# A helical minibinder against an Abi family protein

The target is an Abi family protein from Bacteroidota: MSQFEVVLRNSLNTVLTSHFADPDWIIHQKTGFMKHHSLKHSHYFLKTCVEKTETKLIRKGISVTSGKIIADQTFGFWLAFFLSHHYSLVGGQPIHLFPYKPSAENRASIHDKLHTIKNFRNRVNHCEPLCFSAINIDCTYALHIKTKIYDLVQWVNPTLVSFFEEIDNIEGKIKKVDNL

The starting design is a 75-residue minibinder: MTREEIREEYERRAEQVYALMQSDLDEAERRIKSHPLAGDPSFQLGAALFLGGMRTLVDDFFDAQMERAERLRRQ

The binder lays two helices across a largely hydrophobic site. Helix 1 runs along target Ile135, Ile137, Ile167, Ile170 and Val177. Helix 2 covers target Phe4, Val7, Phe120, Ile149, Val153 and Phe164, and reaches Arg121 toward its far end.

All structures here are models, and whether a mutation helps, harms or leaves binding unchanged is computed, not measured. Mutations are always in the binder, and each mutant is made from and compared with the best design so far.

## Glu67 to Ile

Changing Glu67 to Ile is predicted to be tolerated. In the starting model, this helix 2 glutamate has no steady target contact, and isoleucine only brushes target Asn125. Binder Asp60 gains a salt bridge to target Arg121, but to no net benefit, and the starting design stays.

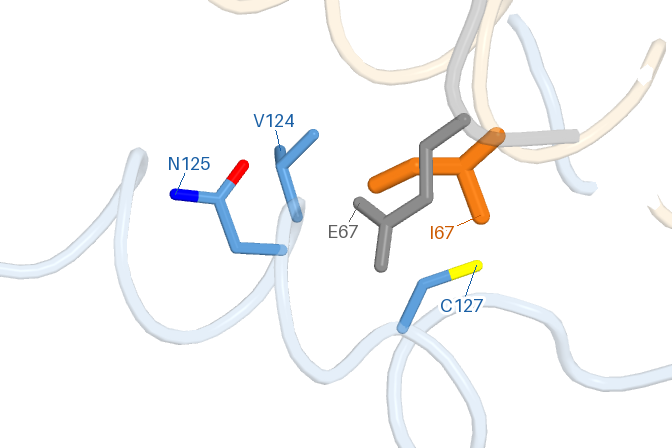
Glu67 to Ile near target Val124, Asn125 and Cys127, with the old binder laid onto the new pose, the old side chain gray, the new one orange and target residues blue. Only one of the repeated predictions is pictured each time, with dashes for its possible hydrogen bonds; the text goes by what most predictions agree on, which may be fewer bonds.

## Leu45 to His and Ala48 to Ser

With Leu45 to His and Ala48 to Ser, both in helix 2, predicted affinity increases. Histidine keeps the leucine's contact with target Val156 and adds a hydrogen bond to target Ser11, while serine sits against target Val7 as alanine did. Farther away, binder Arg68 gains a hydrogen bond to the target Glu128 backbone, and binder Arg31 loses its salt bridge to target Glu166.

A ring that can both pack and hydrogen-bond plausibly suits this partly polar spot, but neither mutation can be credited separately. The pair becomes the best design so far.

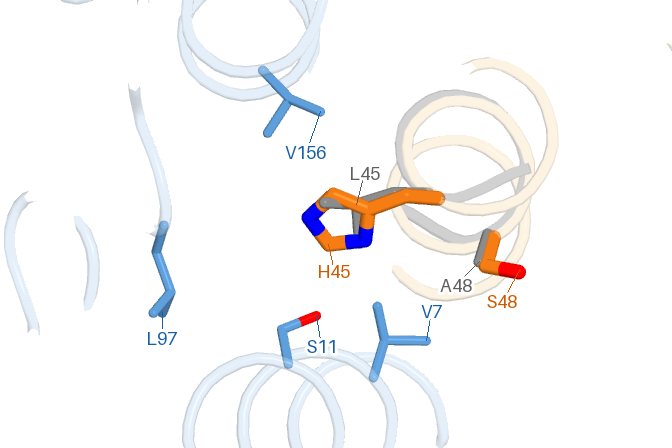
Leu45 to His and Ala48 to Ser, with target Val7, Ser11, Leu97 and Val156.

## Gly52 to Ala and Ala69 to Ile

The combination of Gly52 to Ala and Ala69 to Ile is computed to be unfavorable. Gly52, in helix 2, makes a backbone-to-backbone hydrogen bond with target Phe4, which alanine trades for packing against target Gln3 and Val7. Ala69 only grazes target Leu130, and isoleucine finds no steady partner. Binder Asp24 also loses contacts with target Asn169 and Ile170. This mutant cannot tell us which mutation is costly, and both are dropped.

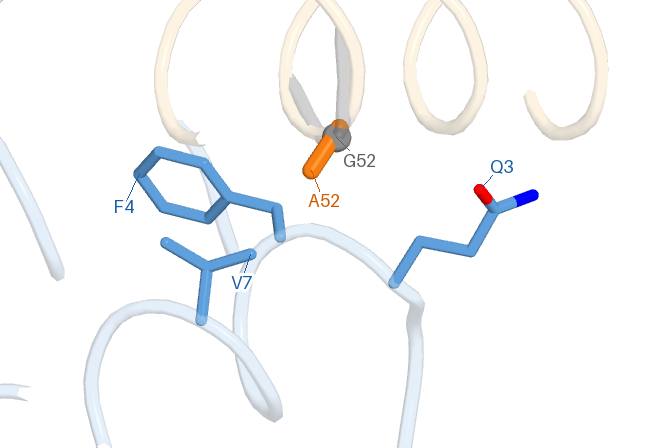
Gly52 to Ala beside target Gln3, Phe4 and Val7.

## Met21 to Phe

Predicted affinity decreases when Met21 becomes Phe. The helix 1 methionine lies against target Ile170 and Ile174. Phenylalanine keeps both and also reaches target Lys173, while binder Gln16 comes away from target Val177. A rigid ring may fit here less comfortably than a flexible chain, despite its added reach. Met21 stays.

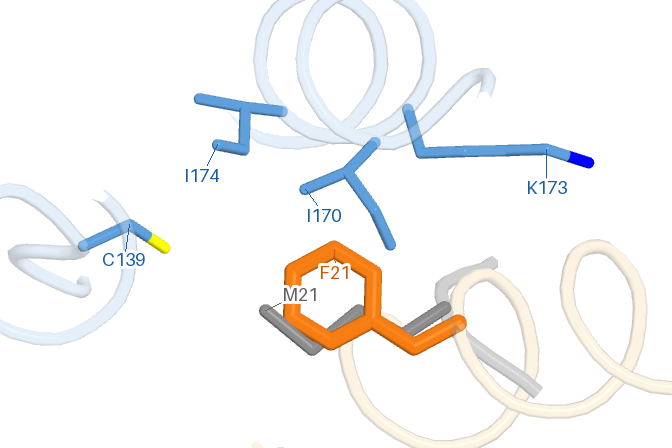
Met21 to Phe among target Cys139, Ile170, Lys173 and Ile174.

## Ala28 to Thr

Ala28 to Thr leaves predicted affinity about the same. Either side chain rests on target Ile167 from helix 1. With threonine, binder Leu25 and Ile32 lose contact with target Ile170 and Ile167 respectively, while binder Phe50 picks up target Val153. There appears to be room for a small branched residue but no reward, so alanine is kept.

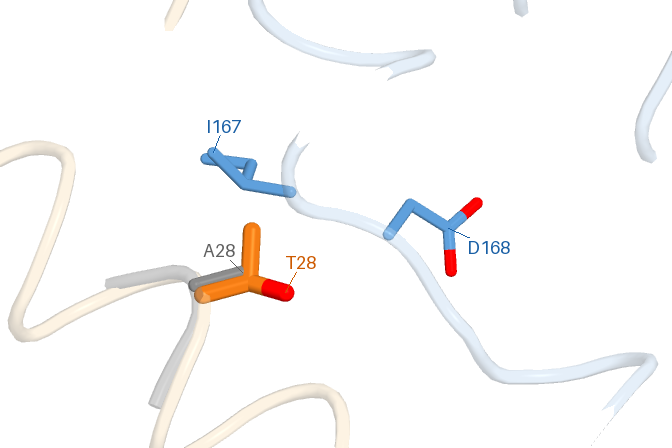
Ala28 to Thr next to target Ile167 and Asp168.

## Glu9 to Asp and Ser23 to Phe

Together, Glu9 to Asp and Ser23 to Phe in helix 1 are predicted to be damaging. Glu9 leans on target Ile135, a contact the shorter aspartate loses. Ser23 lightly touches target Lys173, whereas phenylalanine has no steady partner. Binder Tyr10 leaves target Leu130, and binder Arg13 gives up packing on target Ile135 and Ile137 for other contacts. Looser cover over this hydrophobic loop could explain the decline. Neither mutation is kept.

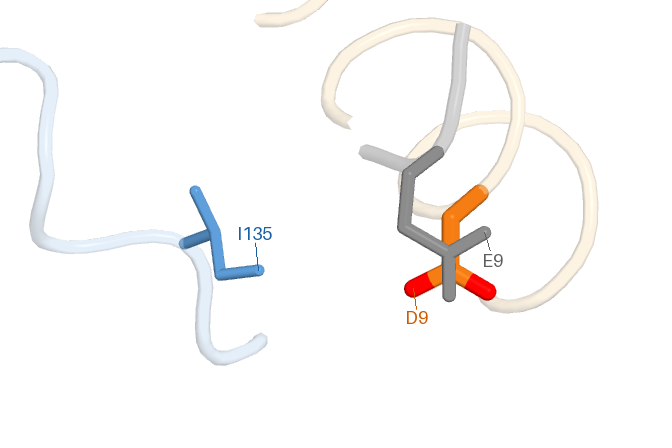
Glu9 to Asp beside target Ile135.

## Gly46 to Glu and Glu67 to Asn

Predicted affinity decreases sharply with Gly46 to Glu and Glu67 to Asn. Gly46, in helix 2, just skims target Val153, Val156, Leu160 and Phe164. Glutamate pushes into this mostly nonpolar patch, where a carboxylate would be poorly solvated, and binder Ser42 loses its hydrogen bond to target Asn157.

In the best design so far, Glu67 now forms a salt bridge with target Arg121 and a hydrogen bond with target Asn125; asparagine keeps neither. Since position 67 accepted isoleucine earlier, I suspect the charge at 46 more, though the pair does not separate them. Both are discarded.

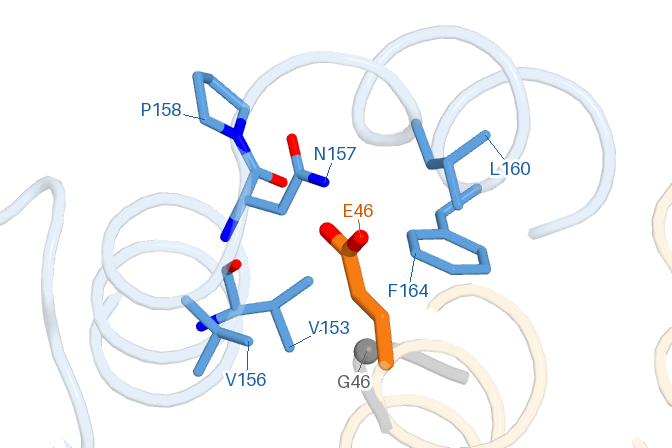
Gly46 to Glu against target Val153, Val156, Asn157, Leu160 and Phe164.

## Leu49 to Lys and Met54 to Gln

Leu49 to Lys with Met54 to Gln is computed to be strongly unfavorable. In helix 2, Leu49 nestles among target Phe4, Val7, Leu8, Leu152 and Val153, and Met54 lies along target Lys146 and Ile149. The mutant cannot be placed on the target with confidence, so its contacts are unknown. Putting a charge and a polar amide into this greasy center probably undermines the interface. The original residues remain.

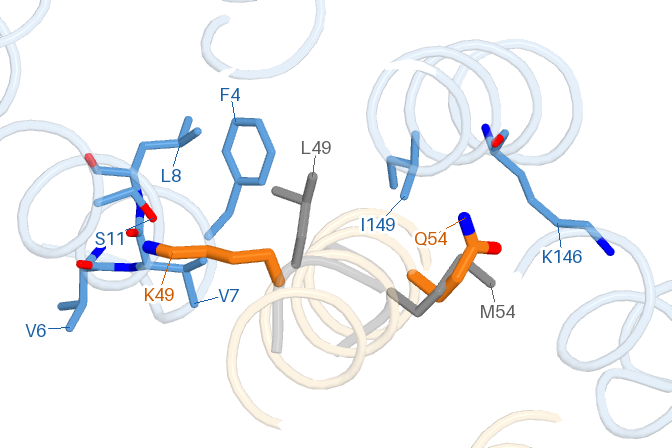
Leu49 to Lys and Met54 to Gln laid onto the earlier design's pose, near target Phe4, Val7, Leu8, Lys146 and Ile149.

## Phe50 to Tyr

Replacing Phe50 with Tyr is predicted to be neutral. The helix 2 ring still meets target Tyr150 and Phe164, though it no longer touches target Asp168. The aromatic packing seems to be what counts, and the hydroxyl finds no hydrogen bond to the target. Phe50 is retained.

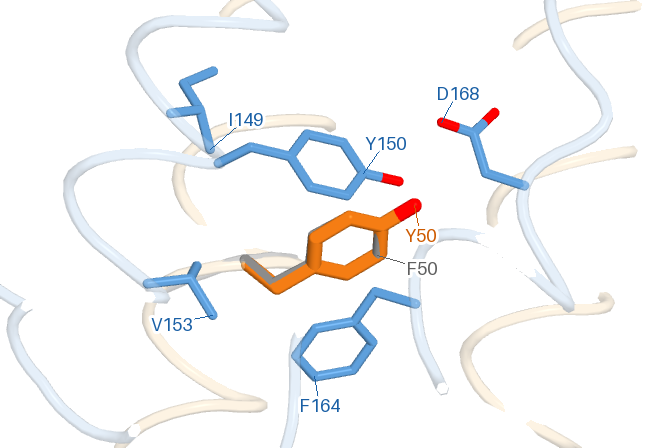
Phe50 to Tyr among target Ile149, Tyr150, Val153, Phe164 and Asp168.

## Asp24 to Ala

Asp24 to Ala is predicted to be advantageous. The helix 1 aspartate hydrogen-bonds to the backbone of target Asn169 and Ile170 and forms a salt bridge with target Lys173, but it also sits close to the negative charge of target Asp168. Alanine gives up those polar bonds while still packing on Asn169, Ile170 and Lys173. That lysine finds new binder partners, a salt bridge from Glu27 and a hydrogen bond from Ser23.

The likely gain is relief from charge repulsion, with neighbors making up for the lost bonds. This mutant, which also carries His45 and Ser48, becomes the best design so far.

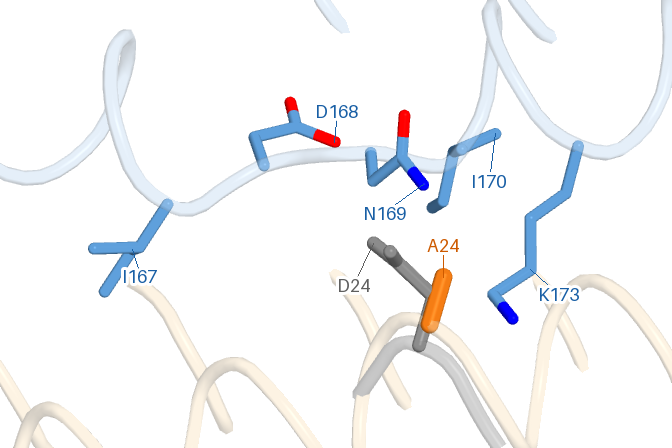
Asp24 to Ala facing target Asp168, Asn169, Ile170 and Lys173.

## Met54 to Ala and Glu67 to Asp

Combining Met54 to Ala with Glu67 to Asp is predicted to be severely damaging. Alanine loses the methionine's packing on target Lys146 and Ile149 and only grazes target Ile167. Aspartate loses the salt bridge to target Arg121, and binder Ser23 parts from target Lys173. Both mutants that remove Met54 fare very poorly, suggesting that its long nonpolar chain matters, although each carries a second mutation. Neither change is adopted.

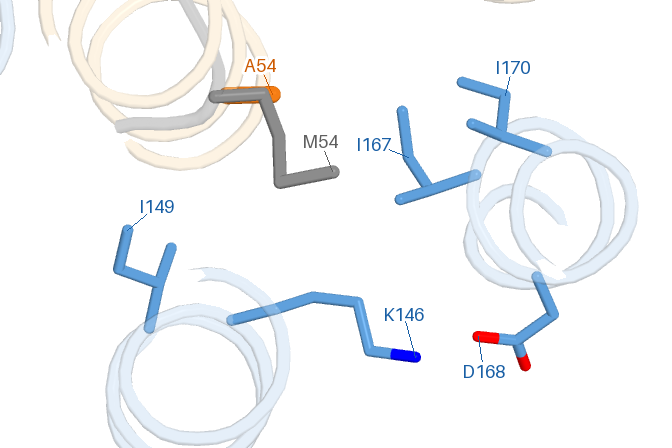
Met54 to Ala, with target Lys146, Ile149 and Ile167.

## Gly52 to Ala

On its own, Gly52 to Ala is predicted to be tolerated. Again the backbone hydrogen bond to target Phe4 gives way to packing on target Gln3 and Val7, and binder Thr56 loses its bond to the Gln3 backbone. The exchange seems roughly even. This points toward Ala69 to Ile, or the combination, as the earlier problem, although the background now includes Ala24. Glycine stays.

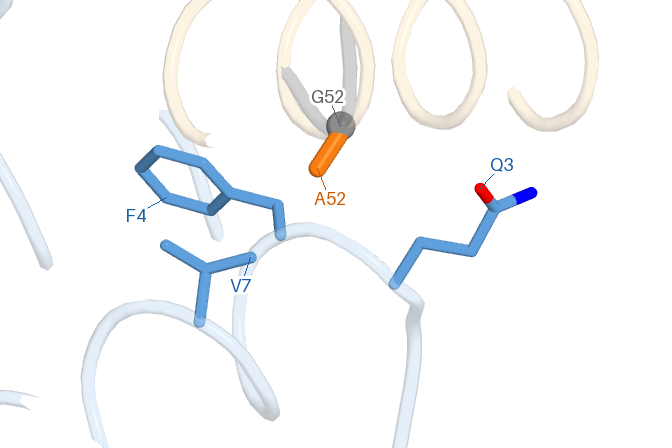
Gly52 to Ala with target Gln3, Phe4 and Val7.

## Ala14 to Phe and His45 to Val

A large decrease in predicted affinity follows Ala14 to Phe and His45 to Val. In helix 1, alanine only skims target Ile137, while phenylalanine presses against it. Around the ring, binder Tyr10, Arg13 and Val17 lose contacts with target Leu130, Asn136 and Ile137 respectively, as though the helix were wedged away.

Valine keeps the contact with target Val156, and His45 no longer shows its bond to target Ser11 in the best design so far anyway. Crowding at 14 is thus the more visible explanation, but it is not isolated. Both mutations are dropped.

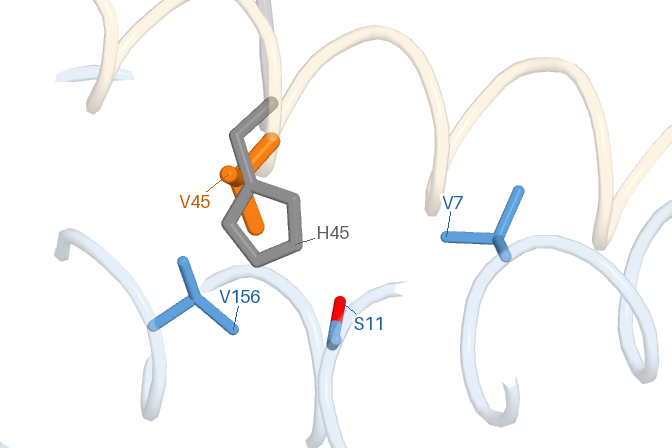
His45 to Val near target Val7, Ser11 and Val156.

## Arg13 to Lys and Ser48 to Asn

Predicted affinity holds steady with Arg13 to Lys and Ser48 to Asn. Lysine preserves the hydrogen bond to target Asn136 and the packing on target Ile137, losing the contact with target Ile135. Asparagine rests on target Val7 as serine does. These conservative replacements seem to do much the same jobs, and neither is carried forward.

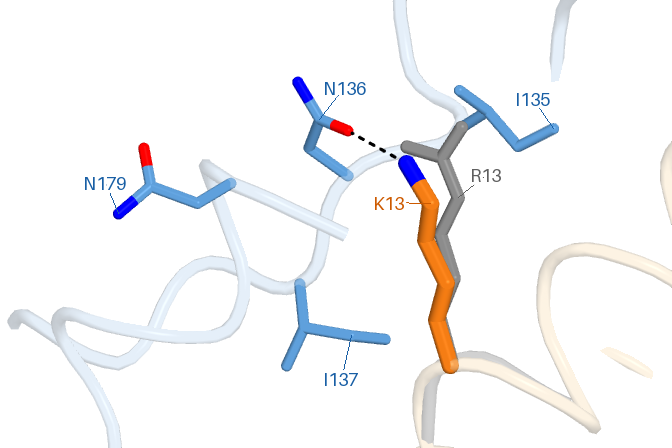
Arg13 to Lys along target Ile135, Asn136 and Ile137.

## Ile6 to Lys

Ile6 to Lys is predicted to be tolerated. Near the start of helix 1, both residues lie on target Phe132 and Ile135. Lysine's methylenes can presumably supply the packing while its charge stays in solvent at this edge of the interface. Ile6 is kept.

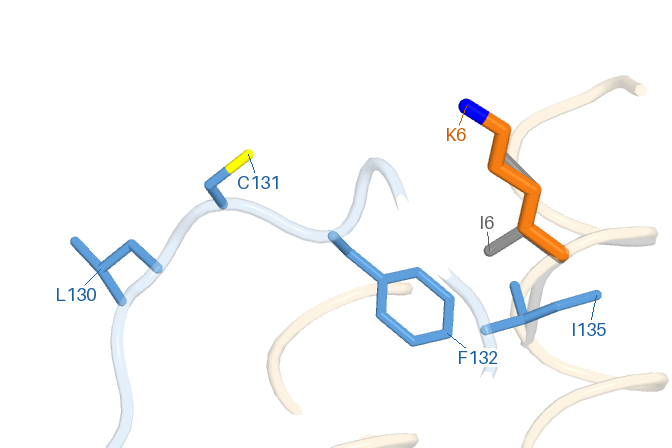
Ile6 to Lys beside target Leu130, Phe132 and Ile135.

## Leu57 to Val

Shortening Leu57 to Val makes little difference to predicted affinity. Leucine reaches from helix 2 to target Phe120, Ala142, Ile145, Lys146 and Ile149. Valine loses Phe120 and Lys146 but holds the rest, which is apparently enough. Leu57 remains.

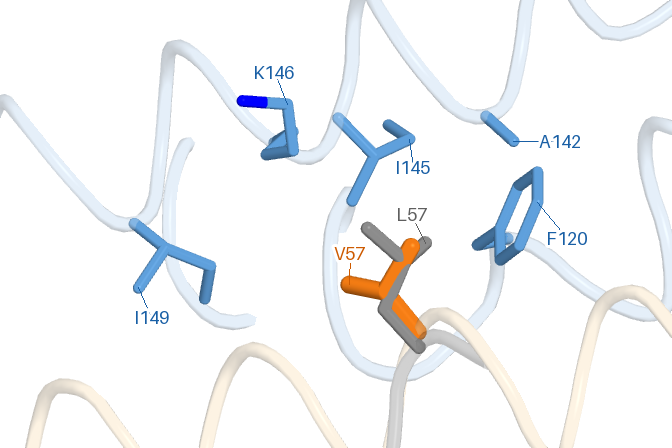
Leu57 to Val among target Phe120, Ala142, Ile145, Lys146 and Ile149.

## The final design

The best design overall carries Asp24 to Ala, Leu45 to His and Ala48 to Ser. Its predicted affinity exceeds that of the start, and its interface is modelled with confidence.

Its sequence is: MTREEIREEYERRAEQVYALMQSALDEAERRIKSHPLAGDPSFQHGASLFLGGMRTLVDDFFDAQMERAERLRRQ

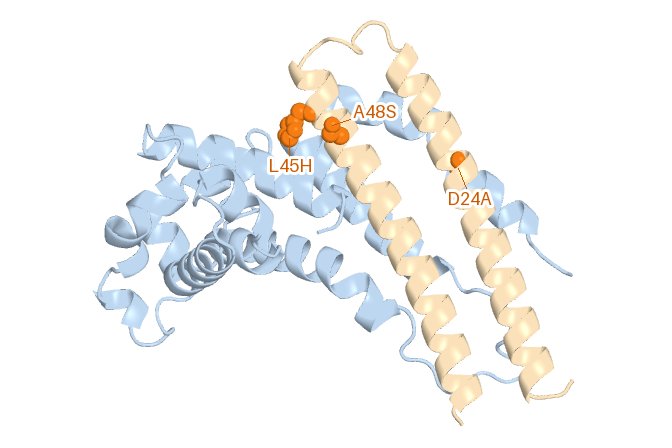
The final complex, with the target pale blue, the binder pale orange and the side chains that differ from the start as orange spheres.

## What this target wants

The predictions favor a nonpolar center on binder helix 2: Leu49 against target Phe4, Val7 and Val153, Met54 along target Ile149, an aromatic ring at 50 and an aliphatic residue at 57. Binder Phe43 and Phe61 extend this surface, though neither was varied. On helix 1, flexible Met21 is preferred to phenylalanine, and Tyr10 with a long basic residue at 13 covers the target loop around Ile135 and Ile137.

Near target Asp168, the models favor a small neutral residue at binder position 24, leaving binder Ser23 and Glu27 to engage target Lys173. His45 and Ser48 are favored as a pair, while binder positions 6, 28 and 52 allow some latitude.

The clearest predicted liability is an acid at binder position 24, beside a target acid. Paired mutations also argue, less directly, against charge at 46 or 49, a short or polar residue at 54, and bulk at 14.